A tryptophan on a strand of FlhE, a flagellar protein from Pseudomonadaceae, offers its broad ring to the binder, an antibody Fv. Every structure here is computed, and any effect on binding is a prediction rather than a measurement.

Target sequence: MPGRERASVPLQPPDLARERRLAEVRWRFSLAPSAQVRAWLCHPQRCIELPHNWGRSDALTGLDAGQPLWFRFRLAPRAEPQPVGAIELIVEYR

Starting design: VH: DVKLVESGGGLVKLGGSLKLSCAASGFTFSDYFMSWVRQTPEKRLELVAVINNDGSNSYYPDTVKGRFTISRDNAQNTLYLQMSSLKSEDTALYYCARLDWIDSFYLDYWGQGTTLTVSS VL: DVVMTQTPLSLPVSLGDQASISCRSSQSYIRYFGPNNLHWYLQKPGQSPKLLIYKVSNRDSGVPDRFSGSGSGTDFTLKISRVEAEDLGVYFCSQEQAPSFTFGGGTKLEIK

Folding the sequences together gives this model.
């Protein structure tokens, strides 16, 4: 049985992001110590895989900052459902 | 009893190298992010490096990036800081500190520190 | 990067008085989502810093209830309702903005 997937509620951009472009994104998500998870950060145009539970990336640079962003998580097969703890997303615009 | 004990500080000449160690006990080391924070002679606190719980990613401010490397050995419950190309501005008291990262980032336990002095 | 500005730099008080310390952050990035990441540390003379208040207003274990934190956005305050001799030291605020965090310059509390 493949791992289960969950998506965060789409995180709505603040008003000052209108007509701006994304630059660097910075993230953190916390998990129960035993959890095995793959993670992505998604924009309507594309998702990028997050290789670590904490980091930064400019791989979404140039995309419309006025669009929502959301996380996707995929649990390892046979893993018990685990809550993803605190989620943090910081965005640089240009 | 959470305990963090730093070692390896000393006197080093400009451009030299030194490796700091921090022995951790009293908690599950591999569950926590760890950091090095330094206190300058002017008593300012400055982040030096952060490493996540499995050691797969690290962060350095520009002041030390490329010169310092944080690492961890989760089997030995030890945190390291490899420093090179040392400058006079690196003279400080270096603290090993545990990050509680589940909910928010804060340094819930600090060691007693080890002193680095960089001389000409 | 975020700059944390603390005022005052030195705060002389009499025992039993109320003390108030301010911390202001410069915002260089927009937080999309995440908890309030403003924390306070106390460094008593001759000791390493210790966590005092986390997430703006939560006291760490063993911290007396005369300490309270408040604030939002870029402006935060630590209050001590009745200063005691063991409260001497330097208070630092800190704010996290993944993947880093920064410290304020410190406020020295002096009994006078």
């Amino acid at each position: 049985m493949p791992g289960r997937e969950r998506a965060s509620v789409p995180l709505q951009p603040p008003d000052l992001a209108r007509e701006r472009r994304l630059a660097e994104v910075r993230w953190r998500f916390s998990l129960a110590p035993s959890a095995q998870v793959r993670a992505w950060l998604c924009h309507p145009q594309r998702c990028i895989e997050l290789p670590h539970n904490w980091g930064r990336s400019d791989a979404l640079t140039g995309l419309d900052a006025g669009q929502p962003l959301w996380f996707r998580f995929r649990l390892a097969p046979r893993a018990e459902p685990q809550p993803v703890g605190a989620i943090e997303l910081i965005v640089e615009y240009r | 009893d959470v305990k963090l004990v730093e070692s390896g500080g000393g006197l080093v000449k400009l451009g030299g190298s030194l490796k700091l160690s921090c022995a951790a006990s009293g908690f599950t080391f591999s569950d926590y992010f760890m950091s090095w924070v330094r206190q300058t002679p002017e008593k300012r606190l400055e982040l030096v490096a952060v490493i996540n719980n499995d050691g797969s990613n690290s962060y350095y401010p520009d002041t030390v990036k490329g010169r310092f490397t944080i690492s961890r050995d989760n089997a030995q419950n030890t945190l390291y800081l490899q420093m090179s190309s040392l400058k006079s501005e690196d003279t400080a008291l270096y603290y090993c500190a545990r990050l509680d990262w589940i909910d928010s980032f804060y340094l819930d336990y600090w060691g007693q520190g080890t002193t680095l002095t960089v001389s000409s | 990067d975020v700059v944390m500005t603390q005022t005052p730099l030195s705060l002389p008080v009499s025992l039993g008085d109320q003390a108030s310390i301010s911390c202001r952050s410069s915002q260089s990035y927009i937080r999309y989502f995440g908890p309030n990441n403003l924390h306070w540390y106390l460094q008593k003379p001759g000791q390493s810093p210790k966590l005092l208040i986390y997430k703006v207003s939560n006291r760490d274990s063993g911290v007396p209830d005369r300490f309270s934190g408040s604030g939002s956005g870029t402006d935060f305050t630590l209050k001590i309702s009745r200063v005691e001799a063991e409260d001497l030291g330097v208070y630092f605020c800190s704010q996290e903005q993944a993947p880093s965090f920064t410290f304020g310059g410190g406020t020295k509390l002096e009994i006078k």

That tryptophan is W54. Binder residues are marked VH or VL, and unmarked residues are the target's. Numbering runs sequentially along each chain, not by an antibody scheme. Each candidate is made from the running best, initially the starting design.

## Candidate 1: VL P35T

VL P35, in CDR-L1, has no steady contact with the target. In which direction does VL P35T push predicted binding?

Result: Nowhere; it stays about the same, and the starting design is kept. The threonine only grazes E88, probably too lightly to matter.

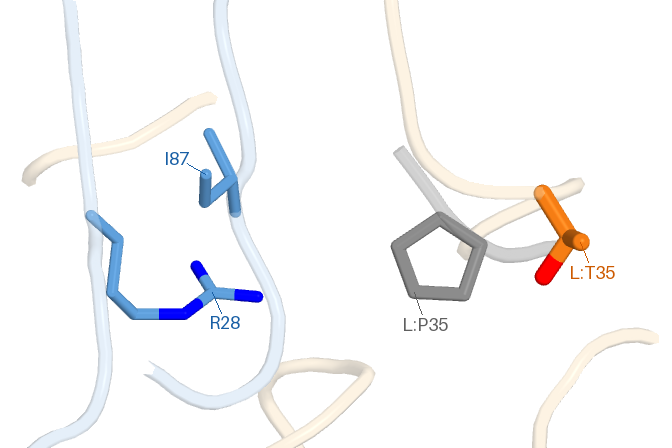
VL P35T near R28 and I87, with the old side chain gray, the new one orange and target residues blue. Each close-up shows one of several predicted models, with close polar atoms joined by dashes; only those that persist from model to model count as bonds in the text.

## Candidate 2: VH F33G and VH F105Y

VH F33 in CDR-H1 rests on W54, and VH F105 in CDR-H3 lies against R28 and W54. Do VH F33G and VH F105Y reduce predicted affinity?

Result: Yes, it seems to decrease, and the pair is dropped. No reliable binding pose emerges. Glycine may leave W54 short of cover, though the added hydroxyl could also contribute.

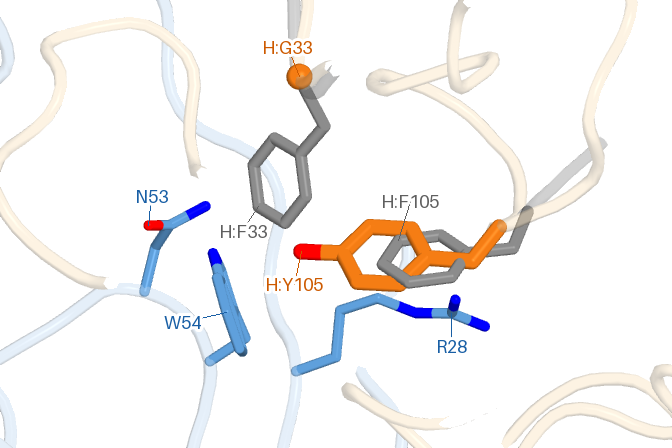
VH F33G and VH F105Y with R28, N53 and W54.

## Candidate 3: VH W101E and VL Y32I

VH W101 in CDR-H3 touches S30 and hydrogen-bonds to R28 through its backbone. VL Y32 in CDR-L1 contacts L11, Q12, P13, L89 and V91, pairing backbones with L89. Is computed binding increased, decreased or unchanged by VH W101E with VL Y32I?

Result: Decreased, so neither is kept. The complex cannot be modelled with confidence. Two large rings disappear together, and either loss could cost packing.

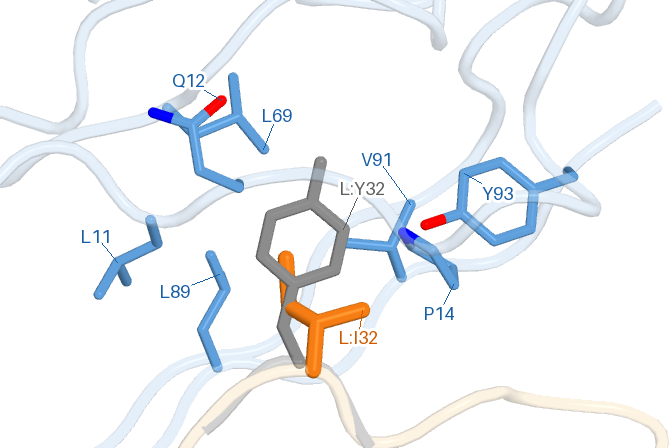
VL Y32I with L11, Q12, P14, L89, V91 and Y93.

## Candidate 4: VL R31W and VL F33Y

In CDR-L1, VL R31 forms a salt bridge with E88, while VL F33 touches L11 and I87. How does the variant with VL R31W and VL F33Y stack up against the running best on predicted binding?

Result: Far ahead, and it becomes the running best. VL W31 spreads over L11, Q12, P13, P14 and V91, and forms a backbone hydrogen bond with V91. VL Y33 touches L11 and pairs backbones with L89.

Those backbone partners previously belonged to VL I30 and VL Y32, so the loop appears to shift by one residue. A broad ring on this largely nonpolar patch plausibly outweighs the salt bridge, although the two changes share the credit.

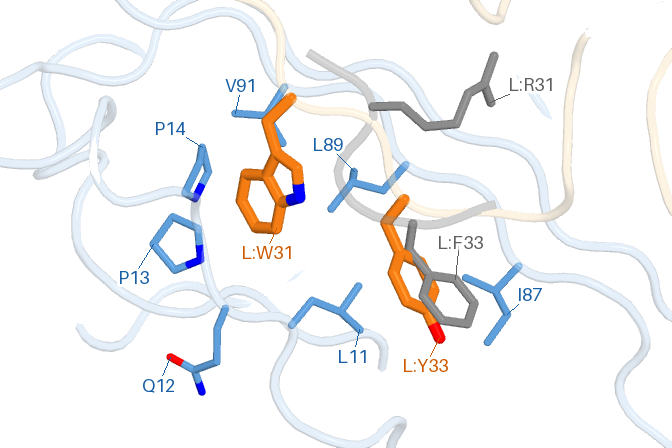
VL R31W and VL F33Y with L11, Q12, P13, P14, L89 and V91.

## Candidate 5: VH Y59P and VH F105L

VH Y59 in CDR-H2 lies against W54, and VH F105 contacts R28 and W54. What happens to modelled binding with VH Y59P and VH F105L?

Result: It likely falls sharply, and both are discarded. No dependable pose is found. W54 loses two aromatic neighbours, and proline may also distort the binder's backbone.

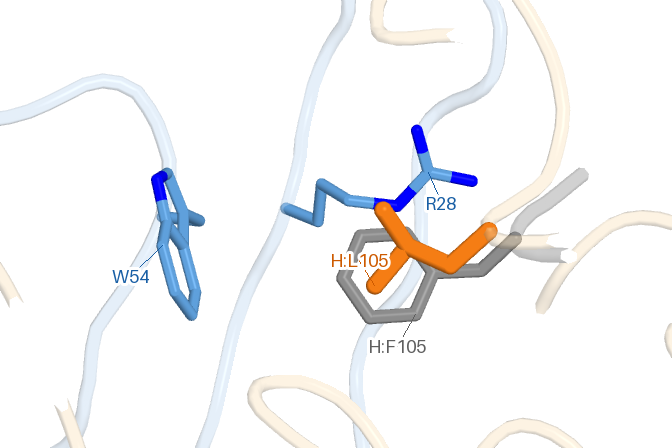
VH F105L with R28 and W54.

## Candidate 6: VL I30A

VL I30 in CDR-L1 now only brushes I90, V91, E92 and Y93. In which direction does VL I30A push predicted binding?

Result: Downward, so the running best stands. The alanine sits against E92, and the contacts do not explain the decline.

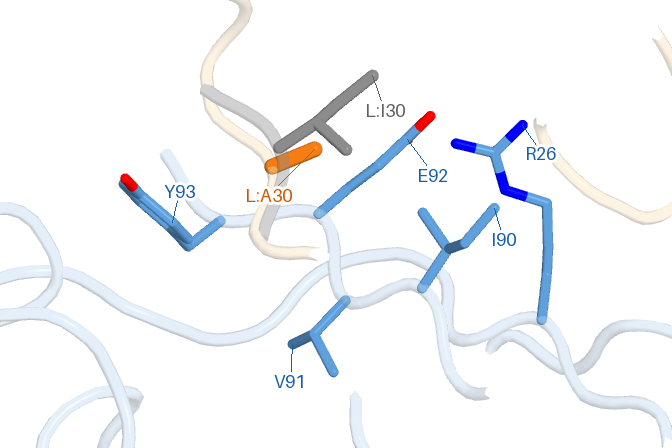
VL I30A with I90, V91, E92 and Y93.

## Candidate 7: VL Y29S

VL Y29 in CDR-L1 lies against R20 and Y93, pairing backbones with Y93. Does VL Y29S reduce predicted affinity?

Result: Yes, it seems to decrease, and the tyrosine stays. Serine retains both interactions with Y93 but loses R20, suggesting that the ring's reach to the arginine is useful.

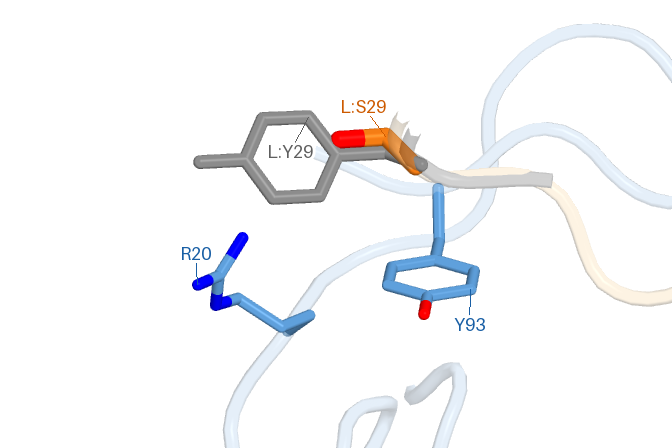
VL Y29S with R20 and Y93.

## Candidate 8: VH N52I and VL P35R

VH N52 in CDR-H2 hydrogen-bonds to N53 and touches W54, while VL P35 now meets A86. Is computed binding increased, decreased or unchanged by VH N52I with VL P35R?

Result: Greatly decreased, and the pair is set aside. The pose is uncertain. Isoleucine lacks the asparagine's polar amide, and arginine adds bulk and charge; either might be responsible.

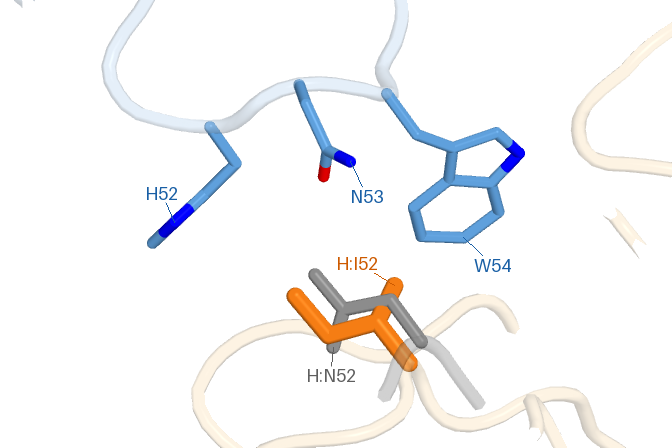
VH N52I with H52, N53 and W54.

## Candidate 9: VL W31G

VL W31 covers L11 through P14 and V91, pairing backbones with V91. How does VL W31G stack up against the running best on predicted binding?

Result: Far behind, so tryptophan remains. No convincing pose survives. This lone change suggests the ring is an anchor, though glycine's flexibility may also loosen the loop.

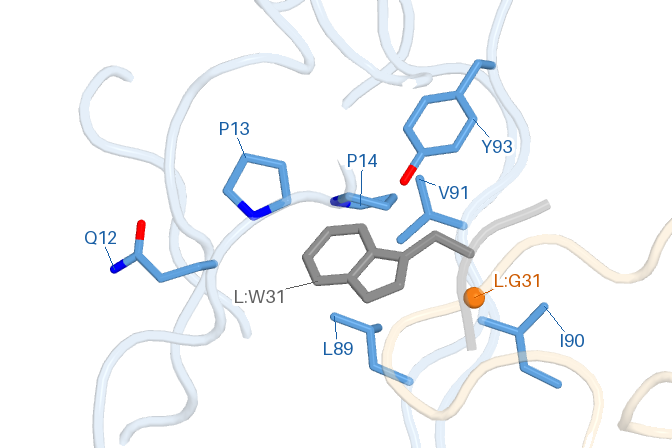
VL W31G with Q12, P13, P14, V91 and Y93.

## Candidate 10: VH S56N and VL Y33R

VH S56 in CDR-H2 hydrogen-bonds to H52. VL Y33 touches L11 and pairs backbones with L89. What happens to modelled binding with VH S56N and VL Y33R?

Result: It likely drops steeply, and neither is carried forward. The binder has no clear placement. A charge may suit the leucine patch poorly, or the larger asparagine may crowd H52.

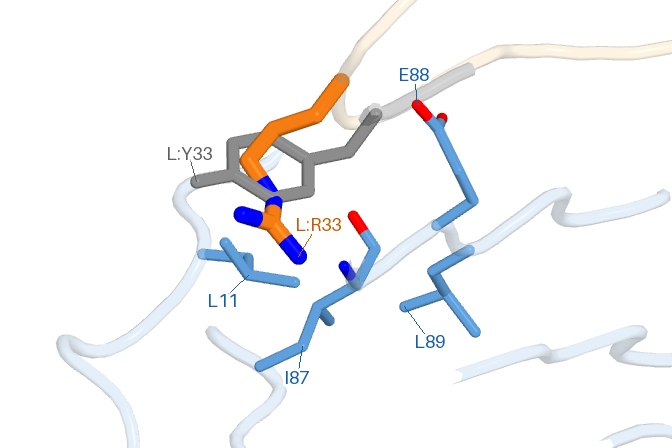
VL Y33R with L11, I87, E88 and L89.

## Candidate 11: VH S58G and VH D103H

VH S58 in CDR-H2 grazes W54, and VH D103 in CDR-H3 grazes R28 and A86. In which direction do VH S58G and VH D103H push predicted binding?

Result: Far downward, leaving the running best in place. No trustworthy pose emerges. Such faint contacts do not explain the drop; altered loop shape or the loss of a negative charge near R28 might.

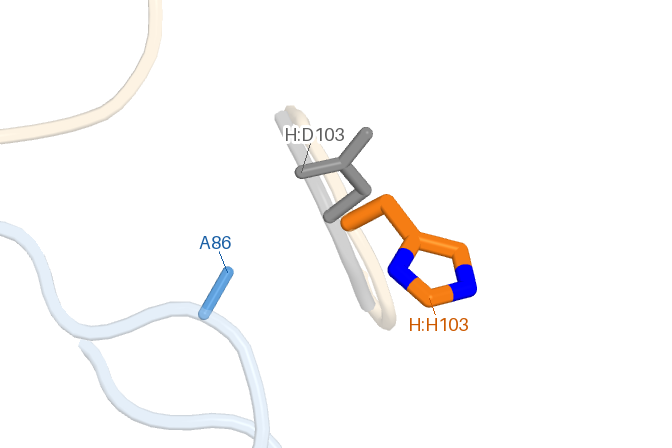
VH D103H with A86.

## Candidate 12: VH N52T and VL E96R

VH N52 contacts N53 and W54. VL E96 in CDR-L3 forms a salt bridge with R28 but also presses against the like-charged E88. Do VH N52T and VL E96R reduce predicted affinity?

Result: Yes, it seems to decrease greatly, and both are dropped. The complex is poorly defined. The new arginine could repel R28, but the loss of the VH asparagine may matter too.

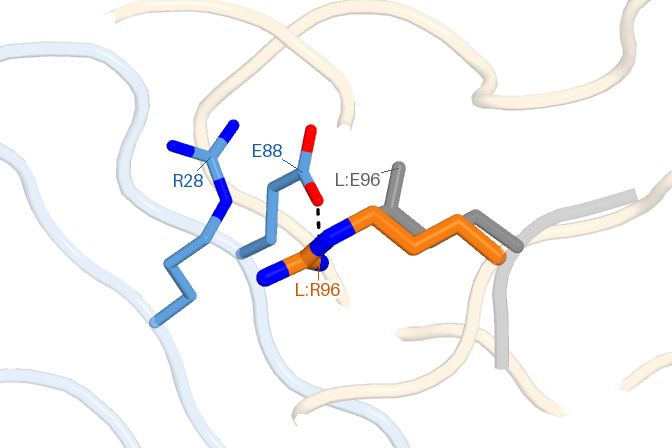
VL E96R with R28 and E88.

## Candidate 13: VL I30A and VL P99T

VL I30 brushes I90 through Y93. VL P99 in CDR-L3 contacts R26, W54 and R56, with a backbone hydrogen bond to W54. Is computed binding increased, decreased or unchanged by VL I30A with VL P99T?

Result: Increased, and both enter the running best. VL A30 meets E92, while VL T99 touches R26, W54 and G55 and hydrogen-bonds to R56. VL A98 gains contacts with R26, W54 and E88, though VL E96 loses its salt bridge.

Since VL I30A alone fares worse, the threonine probably drives the gain, by itself or in concert with the alanine. It adds a hydroxyl and may let CDR-L3 settle differently.

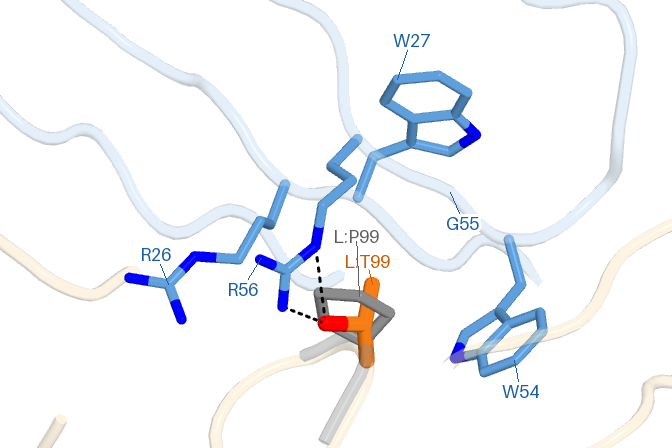
VL P99T with R26, W54, G55 and R56.

## Candidate 14: VH F33Y

VH F33 now rests against N53 and W54. How does VH F33Y stack up against the running best on predicted binding?

Result: Ahead, making it the new running best. The ring stays on W54, and tyrosine hydrogen-bonds to N53, so its hydroxyl seems well suited to this polar edge.

The surroundings also rearrange. VH N52 and VH N53 lose their hydrogen bonds to N53, and VH S56 loses its bond to H52, while VH Y59 gains one to R26 and the VH Y60 backbone one to R56.

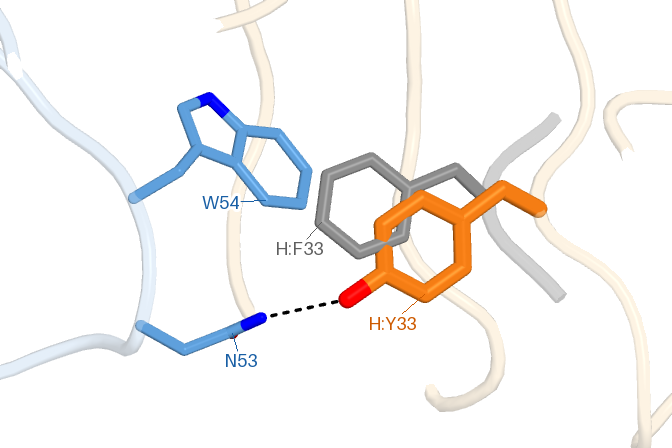
VH F33Y with N53 and W54.

## Candidate 15: VL Q97L

VL Q97 in CDR-L3 lies against I90. What happens to modelled binding with VL Q97L?

Result: It likely goes down, so glutamine stays. Leucine still touches I90, VL Y33 gains I87, and VL N37 hydrogen-bonds to E88. These contacts do not account for the loss.

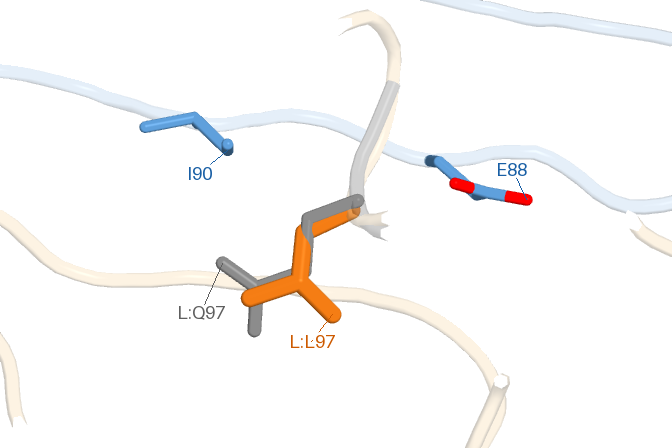
VL Q97L with E88 and I90.

## Candidate 16: VH S58T

VH S58 makes only glancing contact with W54. In which direction does VH S58T push predicted binding?

Result: Nowhere; it stays roughly level, and serine is retained. Threonine touches W54 just as lightly. VL Y33 gains I87 while VH Y59 loses its bond to R26, perhaps an even trade.

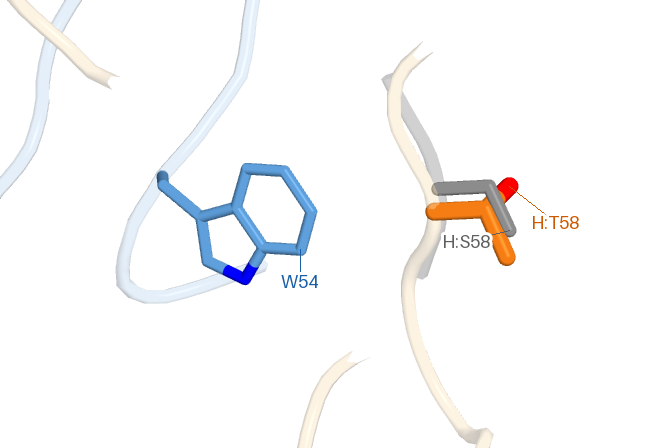
VH S58T with W54.

## Candidate 17: VL A98M and VL S100Q

In CDR-L3, VL A98 fits against R26, W27 and I90, with a backbone hydrogen bond to E88. VL S100 grazes R26. Do VL A98M and VL S100Q reduce predicted affinity?

Result: Yes, it seems to decrease greatly, and neither is kept. Methionine contacts W27, R28, E88, L89 and I90 but lacks the backbone bond, and glutamine still only grazes R26. VH contacts with H52, R26 and R56 are lost. The longer methionine may wedge the partners apart, though it is never tested alone.

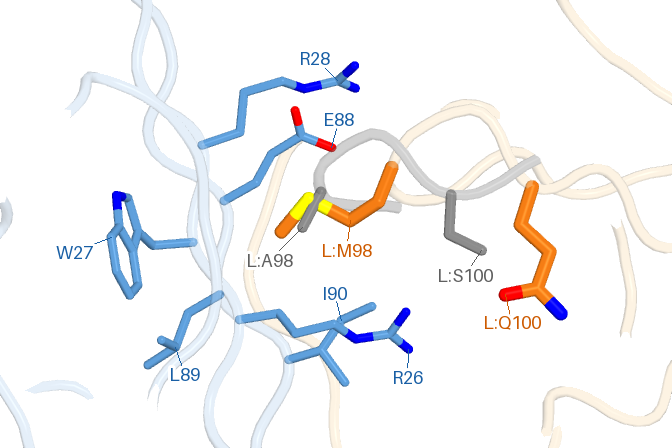
VL A98M and VL S100Q with R26, W27, R28, E88, L89 and I90.

## The overall best

Candidate 14 is the overall best, carrying VH F33Y and VL I30A, R31W, F33Y and P99T. Its interface is modelled with confidence, and it is predicted to bind far better than the starting design.

Final design: VH: DVKLVESGGGLVKLGGSLKLSCAASGFTFSDYYMSWVRQTPEKRLELVAVINNDGSNSYYPDTVKGRFTISRDNAQNTLYLQMSSLKSEDTALYYCARLDWIDSFYLDYWGQGTTLTVSS VL: DVVMTQTPLSLPVSLGDQASISCRSSQSYAWYYGPNNLHWYLQKPGQSPKLLIYKVSNRDSGVPDRFSGSGSGTDFTLKISRVEAEDLGVYFCSQEQATSFTFGGGTKLEIK

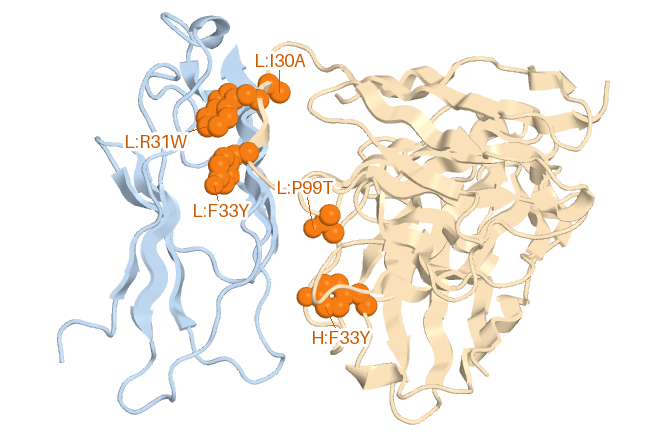
The whole final complex, with the target pale blue, the binder pale orange and side chains that differ from the start as orange spheres.

## What does this target want from a binder?

The predictions favor aromatic side chains in two regions. Along the target's edge, CDR-L1 pairs backbones with Y93, V91 and L89 through VL Y29, W31 and Y33. Tryptophan at VL 31 covers the patch from L11 to P14, and tyrosine at VL 29 reaches R20. Around W54, they favor tyrosine at VH 33, which also hydrogen-bonds to N53, alongside the retained VH N52, N57 and Y59.

Between these regions, the best model places small residues, VL A98 against R26, W27 and I90 and VL T99 against W54. The target's arginines find acidic partners, VL E96 for R28 and VH D62 for R56, and VH F105 lies against R28.

The predictions argue against shrinking VL 29 or VL 31, or putting leucine at VL 97. On the less certain evidence of paired changes, they also disfavor removing rings around W54, replacing VH N52, adding bulk at VL 98, and introducing arginine at VL 33, 35 or 96.